The binder covers a patch of bacterial acylphosphatase where a helix lies beside β-strands, mixing nonpolar side chains with charged and polar ones.

Target sequence: MIKAMHFLITGLVQGVGFRYATREKAQQLGICGWVKNRADGRVELWAEGNAVALDQLTIWLQQGPPAARVDHVTIERADIKQYTEFQIKELT

Starting antibody Fv: VH: QVQLVQSGAEVKKPGASVKVSCKASGYTFRYYRLHWVRQAPGQGLEWMGYINPFLREIKYNEKFKGKATMTSDTSASTAYMELSSLRSDDTAVYYCARGRFLFSPSFKYWGQGTTVTVSS VL: DIVMTQSPSTLSASVGDRVTITCKASQSVGDDLAWYQQKPGKAPKLLISDATTLQSGVPSRFSGSGSGTEFTLTISSLQPDDFATYFCQQLYISPYTFGQGTKLEIK

The two are predicted to dock like this:
């Protein structure tokens, strides 16, 4: 069963390869959605996948890539949008 | 293997407090929320809340806010729940439980329960 | 809070019977529903997750169905070991509420 989760990631998470590492991890897990930098310095993530994949992604996000420092992760259930790939979104 | 082992039964007088412990083993304690569920004698199950040791996030069912205080000690892989200002209607079995994963609380793993009896 | 209503409250049946227990949610919970079995003096045991997913070690005579607001737990051929109380629980949004329970009595 596919579920959707929305994440806000706080810490030293921009400019450290976080978005690219997240896409690579999501692709390995078969997760669709997107990741982007926010103007407030956080990383925002939308992930759609099965419960096992989302659990593995969530555990990975608590550490992130080697150069990151993850201080806090906010996680909320979201309504599925049926994304078919995982994309890096640009800051708008 | 995941195990949750709770502290023993408690008998208390009204007005006292009690602290129930739940020691976890067989998994990385800090990654998973640990939930508390109560069951009054002859009644159903009530979700009380959880603590997330890594995020230091605590969520209470509003019904138990002010009655229960949840804490954890990551170095001991132990969660605690303190019940304050005990009344006779706090008499129940209190369970700790862990879900299969962080964001769906399908409780695969349960402690054995701690009976708290409040009587004069 | 999402109210979970089980029916019946008590069910009497004989060994070999097909039994069903229903659970109704006050609003849609998708497939975010679990079923538990509880015997006297014991912690609940997870039977079904995500409305239909049978847990490892649970006999195949147990099955779950439904989505949205209405869910069913079915025991296809009742065994003596199935005497217990059964609870549903919604997993969609906190507080993660349980149904009031269904006591299954073996005739």
């Amino acid at each position: 069963m596919i579920k959707a989760m929305h994440f806000l990631i706080t810490g030293l998470v921009q400019g450290v390869g976080f978005r690219y590492a997240t896409r690579e991890k999501a692709q390995q897990l078969g997760i669709c959605g997107w990741v982007k930098n926010r103007a407030d310095g956080r990383v925002e993530l939308w992930a759609e996948g099965n419960a096992v994949a989302l659990d593995q992604l969530t555990i990975w996000l608590q550490q992130g890539p080697p150069a990151a420092r993850v201080d806090h992760v906010t996680i909320e259930r979201a309504d599925i949008k049926q994304y078919t790939e995982f994309q890096i979104k640009e800051l708008t | 293997q995941v195990q949750l082992v709770q502290s023993g039964a408690e008998v208390k007088k009204p007005g006292a407090s009690v602290k129930v412990s739940c020691k976890a083993s067989g998994y990385t304690f800090r990654y998973y929320r640990l939930h508390w569920v109560r069951q009054a004698p002859g009644q159903g199950l009530e979700w009380m809340g959880y603590i997330n040791p890594f995020l230091r996030e605590i969520k209470y069912n509003e019904k138990f806010k002010g009655k229960a205080t949840m804490t954890s000690d990551t170095s001991a892989s132990t969660a605690y729940m303190e019940l304050s200002s005990l009344r006779s209607d706090d008499t129940a079995v209190y369970y700790c439980a862990r879900g299969r994963f962080l964001f769906s609380p399908s409780f695969k793993y349960w402690g054995q329960g701690t009976t708290v009896t409040v009587s004069s | 809070d999402i109210v979970m209503t089980q029916s019946p409250s008590t069910l009497s049946a004989s060994v070999g019977d097909r039994v069903t227990i229903t659970c109704k949610a006050s609003q849609s919970v998708g497939d975010d529903l679990a079923w538990y079995q509880q015997k006297p003096g014991k912690a609940p045991k997870l039977l079904i997750s995500d409305a239909t997913t049978l847990q490892s070690g649970v006999p195949s005579r147990f099955s779950g169905s439904g989505s949205g607001t209405e869910f069913t737990l079915t025991i296809s051929s009742l065994q003596p070991d199935d005497f217990a109380t059964y609870f549903c629980q919604q997993l969609y949004i906190s507080p993660y509420t349980f149904g009031q329970g269904t006591k299954l009595e073996i005739k």

All structures here are predictions, and every binding outcome is computed from their interfaces, not measured. H: and L: mark the binder's heavy and light chains, each numbered sequentially; unprefixed residues are the target's.

Initially, H:Y31, H:F54 and CDR-H3 residues H:F101, H:L102 and H:F103 lie along the helix, while H:L55 meets V73 on a strand. Light-chain aspartates pair with K3 and R77.

## Variant 1

What does H:Y31→D + L:Y92→G do?

Computed binding drops sharply. H:Y31 in CDR-H1 rested against I59, and L:Y92 in CDR-L3 against R77. Removing both rings may cost too much packing, though the variant has no reliable pose to confirm this.

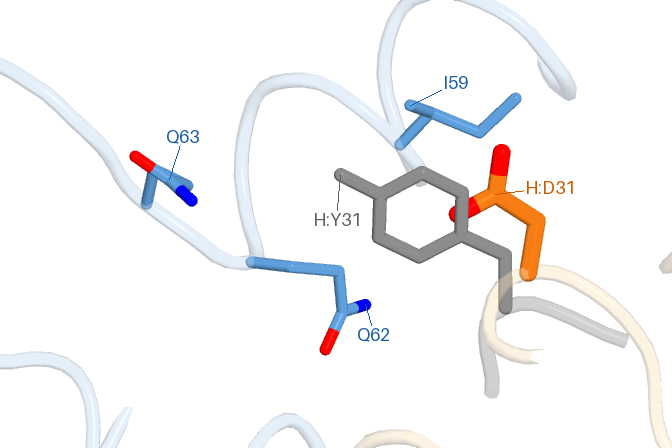
H:Y31→D is shown with the old side chain gray, the new one orange, and target residues I59, Q62 and Q63 blue. Only one of the repeated predictions is pictured each time, with dashes for its possible hydrogen bonds; the text counts only contacts that most of the models share.

## Variant 2

How does H:R100→G + L:D50→S fare?

It is a poorer predicted binder than the start. Serine cannot keep the salt bridge from L:D50 in CDR-L2 to K3. H:R100 had no stable contact, but glycine could loosen CDR-H3. The new contacts are uncertain.

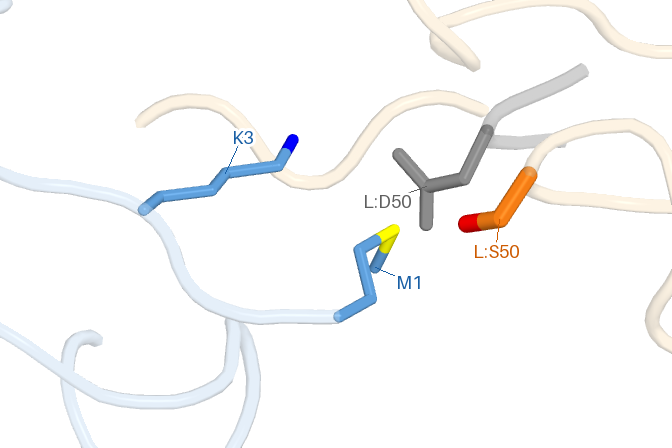
L:D50→S appears with M1 and K3.

## Variant 3

What follows from H:F54→S + H:L55→P in CDR-H2?

The pair is expected to hurt. H:F54 lay against Q62 and H:L55 against V73. No dependable pose emerges, but serine offers less packing surface, and proline may distort the loop.

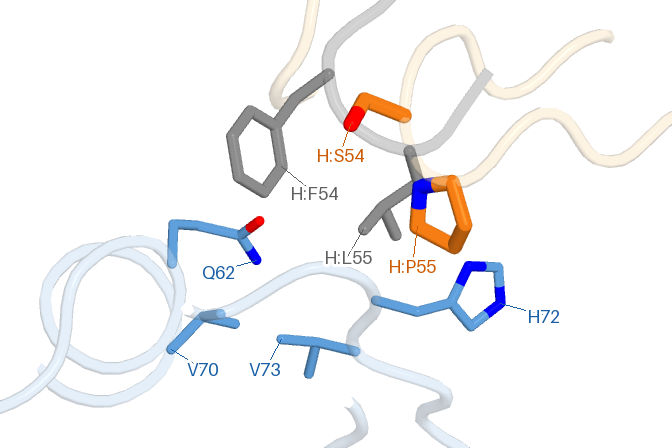
H:F54→S + H:L55→P is drawn with Q62, V70, H72 and V73.

## Variant 4

What about H:Y31→F + H:L55→I?

This variant is predicted to bind more weakly, leaving the start as the running best. The ring that met I59 loses its hydroxyl, and the side chain that met V73 branches differently. With the pose uncertain, contacts cannot explain why such modest changes matter.

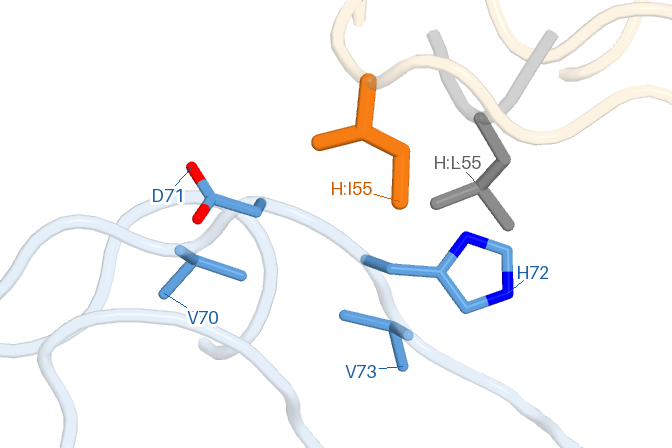
H:L55→I is shown with V70, D71, H72 and V73.

## Variant 5

How does H:Y31→D + L:G30→Y compare?

Computed binding rises greatly, and both changes enter the running best. H:D31 keeps the packing against I59 and adds a backbone hydrogen bond to Q62. In CDR-L1, L:Y30 grazes D79, where glycine had no lasting contact.

Elsewhere, H:Y32 gains packing against I59 and a hydrogen bond to D55, and H:R33 bonds to the V73 backbone. The contacts of H:L55 with V73 and L:D31 with M1 go, as does the L:D32 salt bridge to K3. Since H:Y31→D also appeared in variant 1, the accompanying change seems to matter.

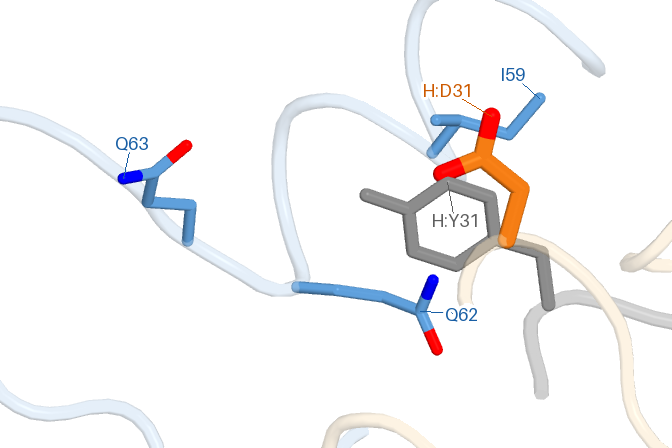
H:Y31→D appears with I59, Q62 and Q63.

## Variant 6

What happens on adding H:F29→G + L:Y92→G?

The result is a better predicted binder and becomes the running best. Position H:29 has no stable contact before or after. L:Y92 had already lost its hold on R77, which glycine only brushes.

The binder shifts: H:R30 gains packing and a salt bridge with D55, and H:F54 reaches I59. H:D31 gives up I59 and Q62, and H:Y32 loses its bond to D55. Removing the rings may let the loops settle differently.

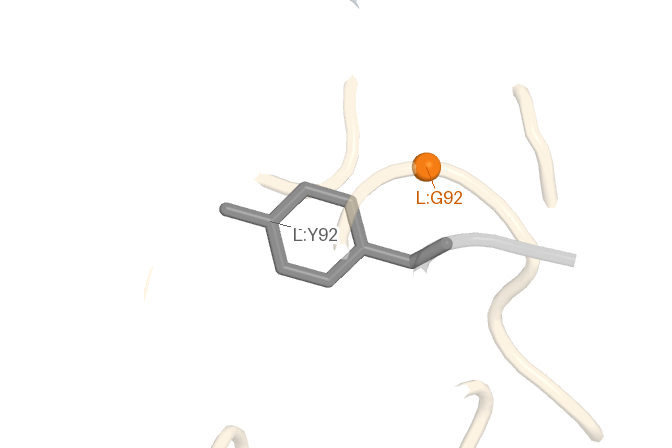
L:Y92→G is shown with no target residue near enough to draw.

## Variant 7

Where does H:F54→L + L:I93→S lead?

Computed binding goes down. H:F54 packed against I59 and Q62, with a backbone hydrogen bond to the latter. Leucine retains only the Q62 packing, and neighboring H:L55 loses Q62. Position L:93 makes no steady contact either way, so the missing ring is the likelier cause.

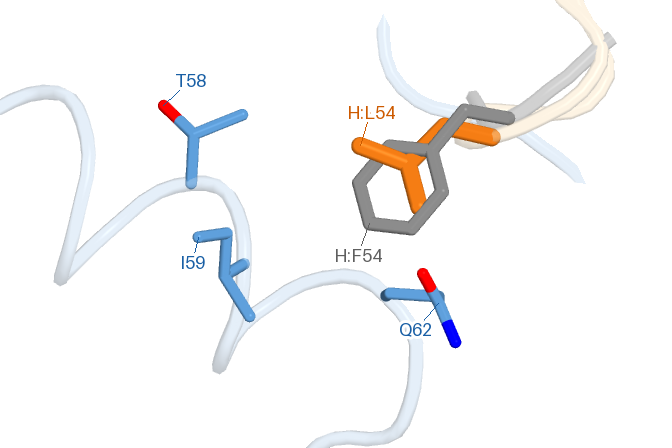
H:F54→L is drawn with T58, I59 and Q62.

## Variant 8

What is the effect of H:R30→I + L:D31→T?

By the model, this variant is far less likely to bind. H:R30 paired with D55, and L:D31 in CDR-L1 with R77. Neutral replacements can form neither salt bridge, which may be why no convincing pose remains.

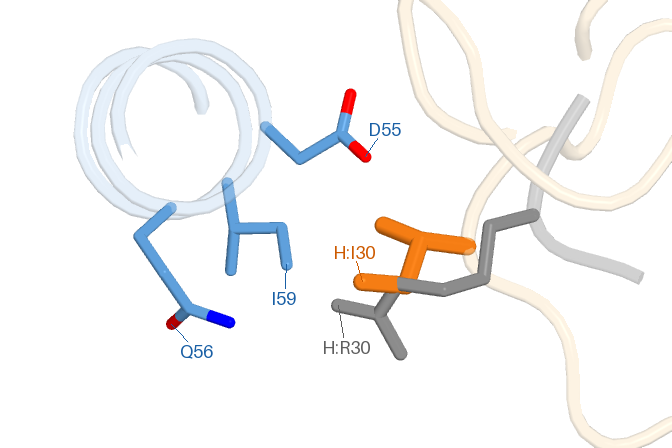
H:R30→I appears with D55, Q56 and I59.

## Variant 9

How does H:R30→F + L:Y96→W turn out?

It is a much poorer predicted binder, with no reliable placement. Phenylalanine offers bulk but lacks the charge that matched D55. L:Y96 in CDR-L3 had no stable target contact, though a larger ring could disturb neighboring loops.

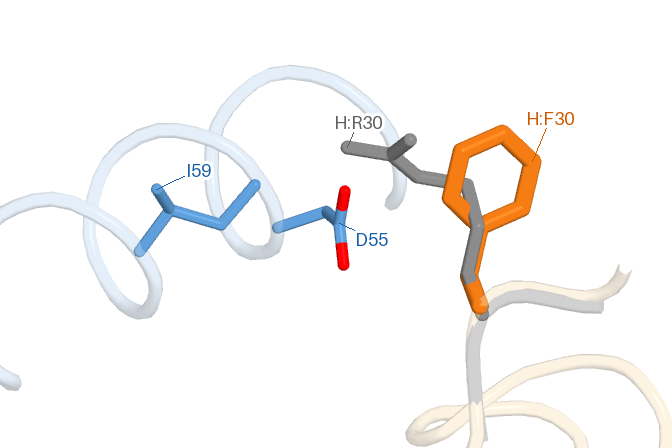
H:R30→F is shown with D55 and I59, the variant laid onto the earlier design's pose.

## Variant 10

What comes of H:Y32→L + H:K59→S?

Computed binding falls steeply. H:Y32 only skimmed I59, and leucine skims Q62 instead. H:K59 lightly touched I75 and E76, where serine makes no stable contact. H:F54 loses both I59 and Q62, although new contacts form with H72 and K3. These lightly engaged positions may help orient the binder.

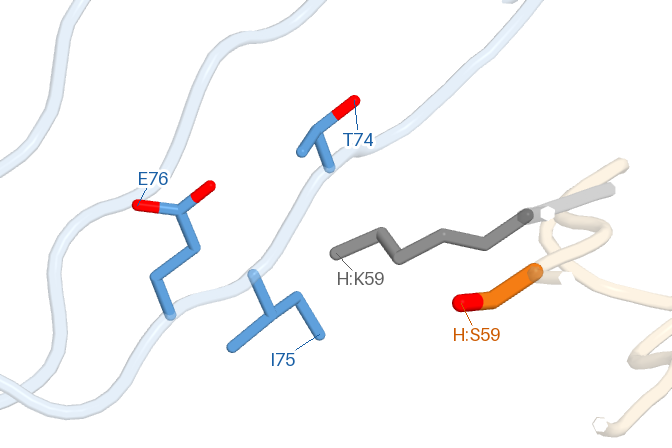
H:K59→S is drawn with T74, I75 and E76.

## Variant 11

What does H:Y32→V + L:Y30→V bring?

The pair is expected to hurt badly. In the running best, L:Y30 lies across R77, A78 and D79 and hydrogen-bonds to D79. Valine has neither that reach nor a hydroxyl. Losing the H:Y32 ring near I59 may also contribute, but the new arrangement is uncertain.

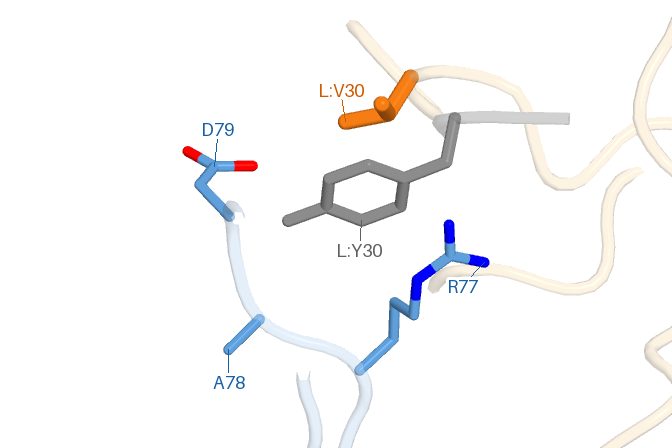
L:Y30→V appears with R77, A78 and D79.

## Variant 12

How does the design respond to H:L55→M + H:R56→I?

It is predicted to bind much more weakly. H:L55 nestled among T58, Q62, V73 and I75, bonding backbone to backbone with V73; methionine makes only a backbone hydrogen bond to H72. H:R56 bonded to the V70 backbone and lay along D71 and H72, all of which isoleucine loses. H:F54 also leaves I59 and Q62. Leucine's shape and arginine's long polar side chain probably help seat CDR-H2 between helix and strand.

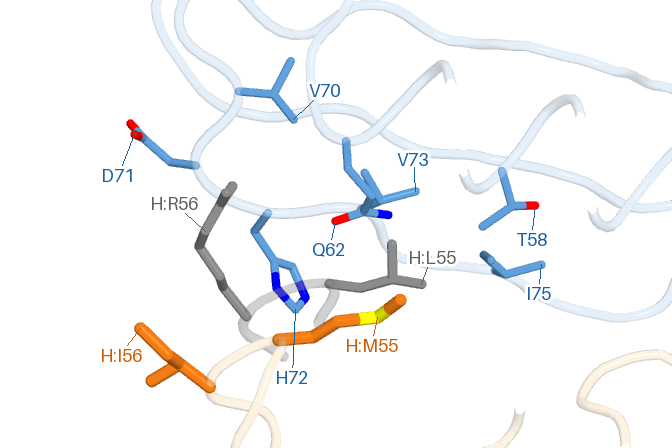
H:L55→M + H:R56→I is shown with T58, Q62, V70, D71, H72, V73 and I75.

## Variant 13

What results from H:R30→Y + H:R56→G?

Binding becomes far less likely, by the model. Tyrosine cannot replace the salt bridge to D55, and glycine has no side chain to reach V70, D71 or H72. Either loss could be responsible, and no trustworthy pose distinguishes them.

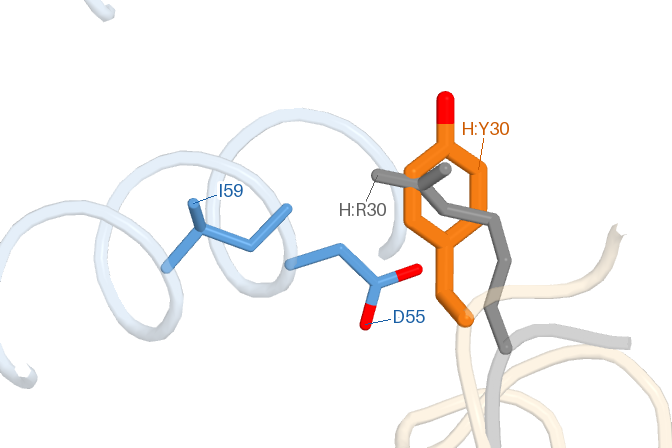
H:R30→Y is drawn with D55 and I59.

## Variant 14

Which way does H:R30→T + H:L102→I move the prediction?

Computed binding goes far down. Threonine still lies against D55, but a hydrogen bond replaces the salt bridge. H:L102 grazed T58 and I75, whereas isoleucine meets D55 with packing and a backbone hydrogen bond. H:F101 and H:F103 gain helix contacts too, yet H:F54 loses Q62 and H:L55 loses T58. The CDR-H3 gains apparently cannot offset the lost charge pair and looser CDR-H2.

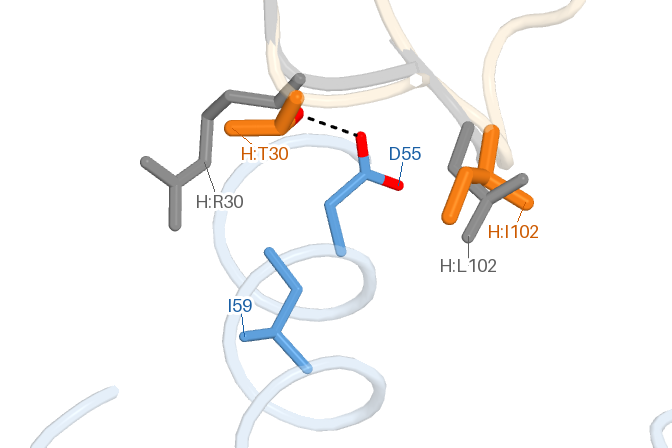
H:R30→T + H:L102→I appears with D55 and I59, the old binder laid onto the new pose.

## Variant 15

How does L:Y30→D + L:D31→Y perform?

It is a far poorer predicted binder. The changes remove the ring spanning R77 to D79 and the aspartate at L:31 that paired with R77. The new aspartate might also repel D79, though the pose is unresolved.

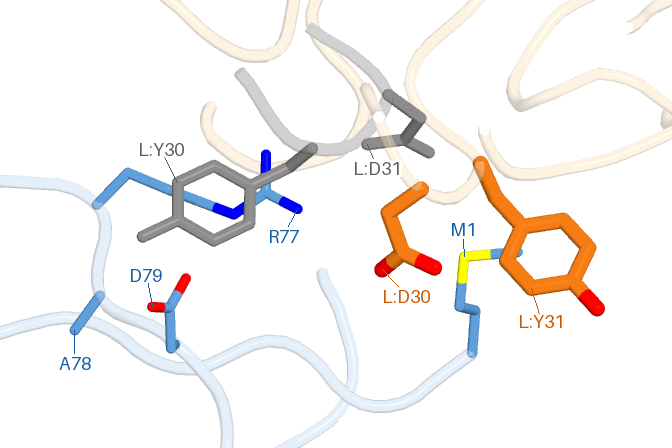
L:Y30→D + L:D31→Y is shown with M1, R77, A78 and D79.

## What the target favors

Variant 6 is the best overall. It carries H:F29→G + H:Y31→D + L:G30→Y + L:Y92→G and is predicted to bind far more tightly than the start.

Final sequence: VH: QVQLVQSGAEVKKPGASVKVSCKASGYTGRDYRLHWVRQAPGQGLEWMGYINPFLREIKYNEKFKGKATMTSDTSASTAYMELSSLRSDDTAVYYCARGRFLFSPSFKYWGQGTTVTVSS VL: DIVMTQSPSTLSASVGDRVTITCKASQSVYDDLAWYQQKPGKAPKLLISDATTLQSGVPSRFSGSGSGTEFTLTISSLQPDDFATYFCQQLGISPYTFGQGTKLEIK

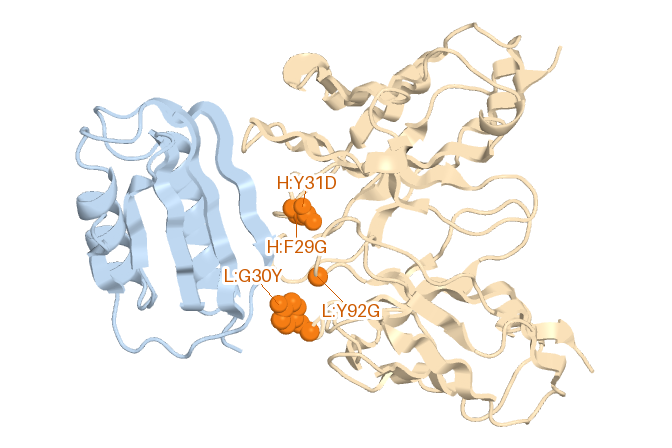
The whole final complex shows the target in pale blue, the binder in pale orange, and side chains that differ from the start as orange spheres.

The predictions favor nonpolar packing flanked by matched charges. H:F103 spans M5, I75 and the helix from A51 to T58, though no variant tests it. CDR-H2 does best with an aromatic ring at H:54 against I59 and Q62, leucine at H:55 between helix and strand, and arginine at H:56 along V70 to H72, while H:E57 rests on T74. D55 favors arginine at H:30. Around R77, the preferred arrangement is tyrosine at L:30 reaching D79, with aspartates at L:31 and L:32.

The model disfavors neutralizing those salt bridges, reshaping the CDR-H2 tip, or replacing the H:32 ring with an aliphatic side chain. Because changes come in pairs, these individual preferences are inferences, and context matters: H:Y31→D + L:Y92→G sharply lowers computed binding on the starting design, yet both belong to the design the predictions favor most.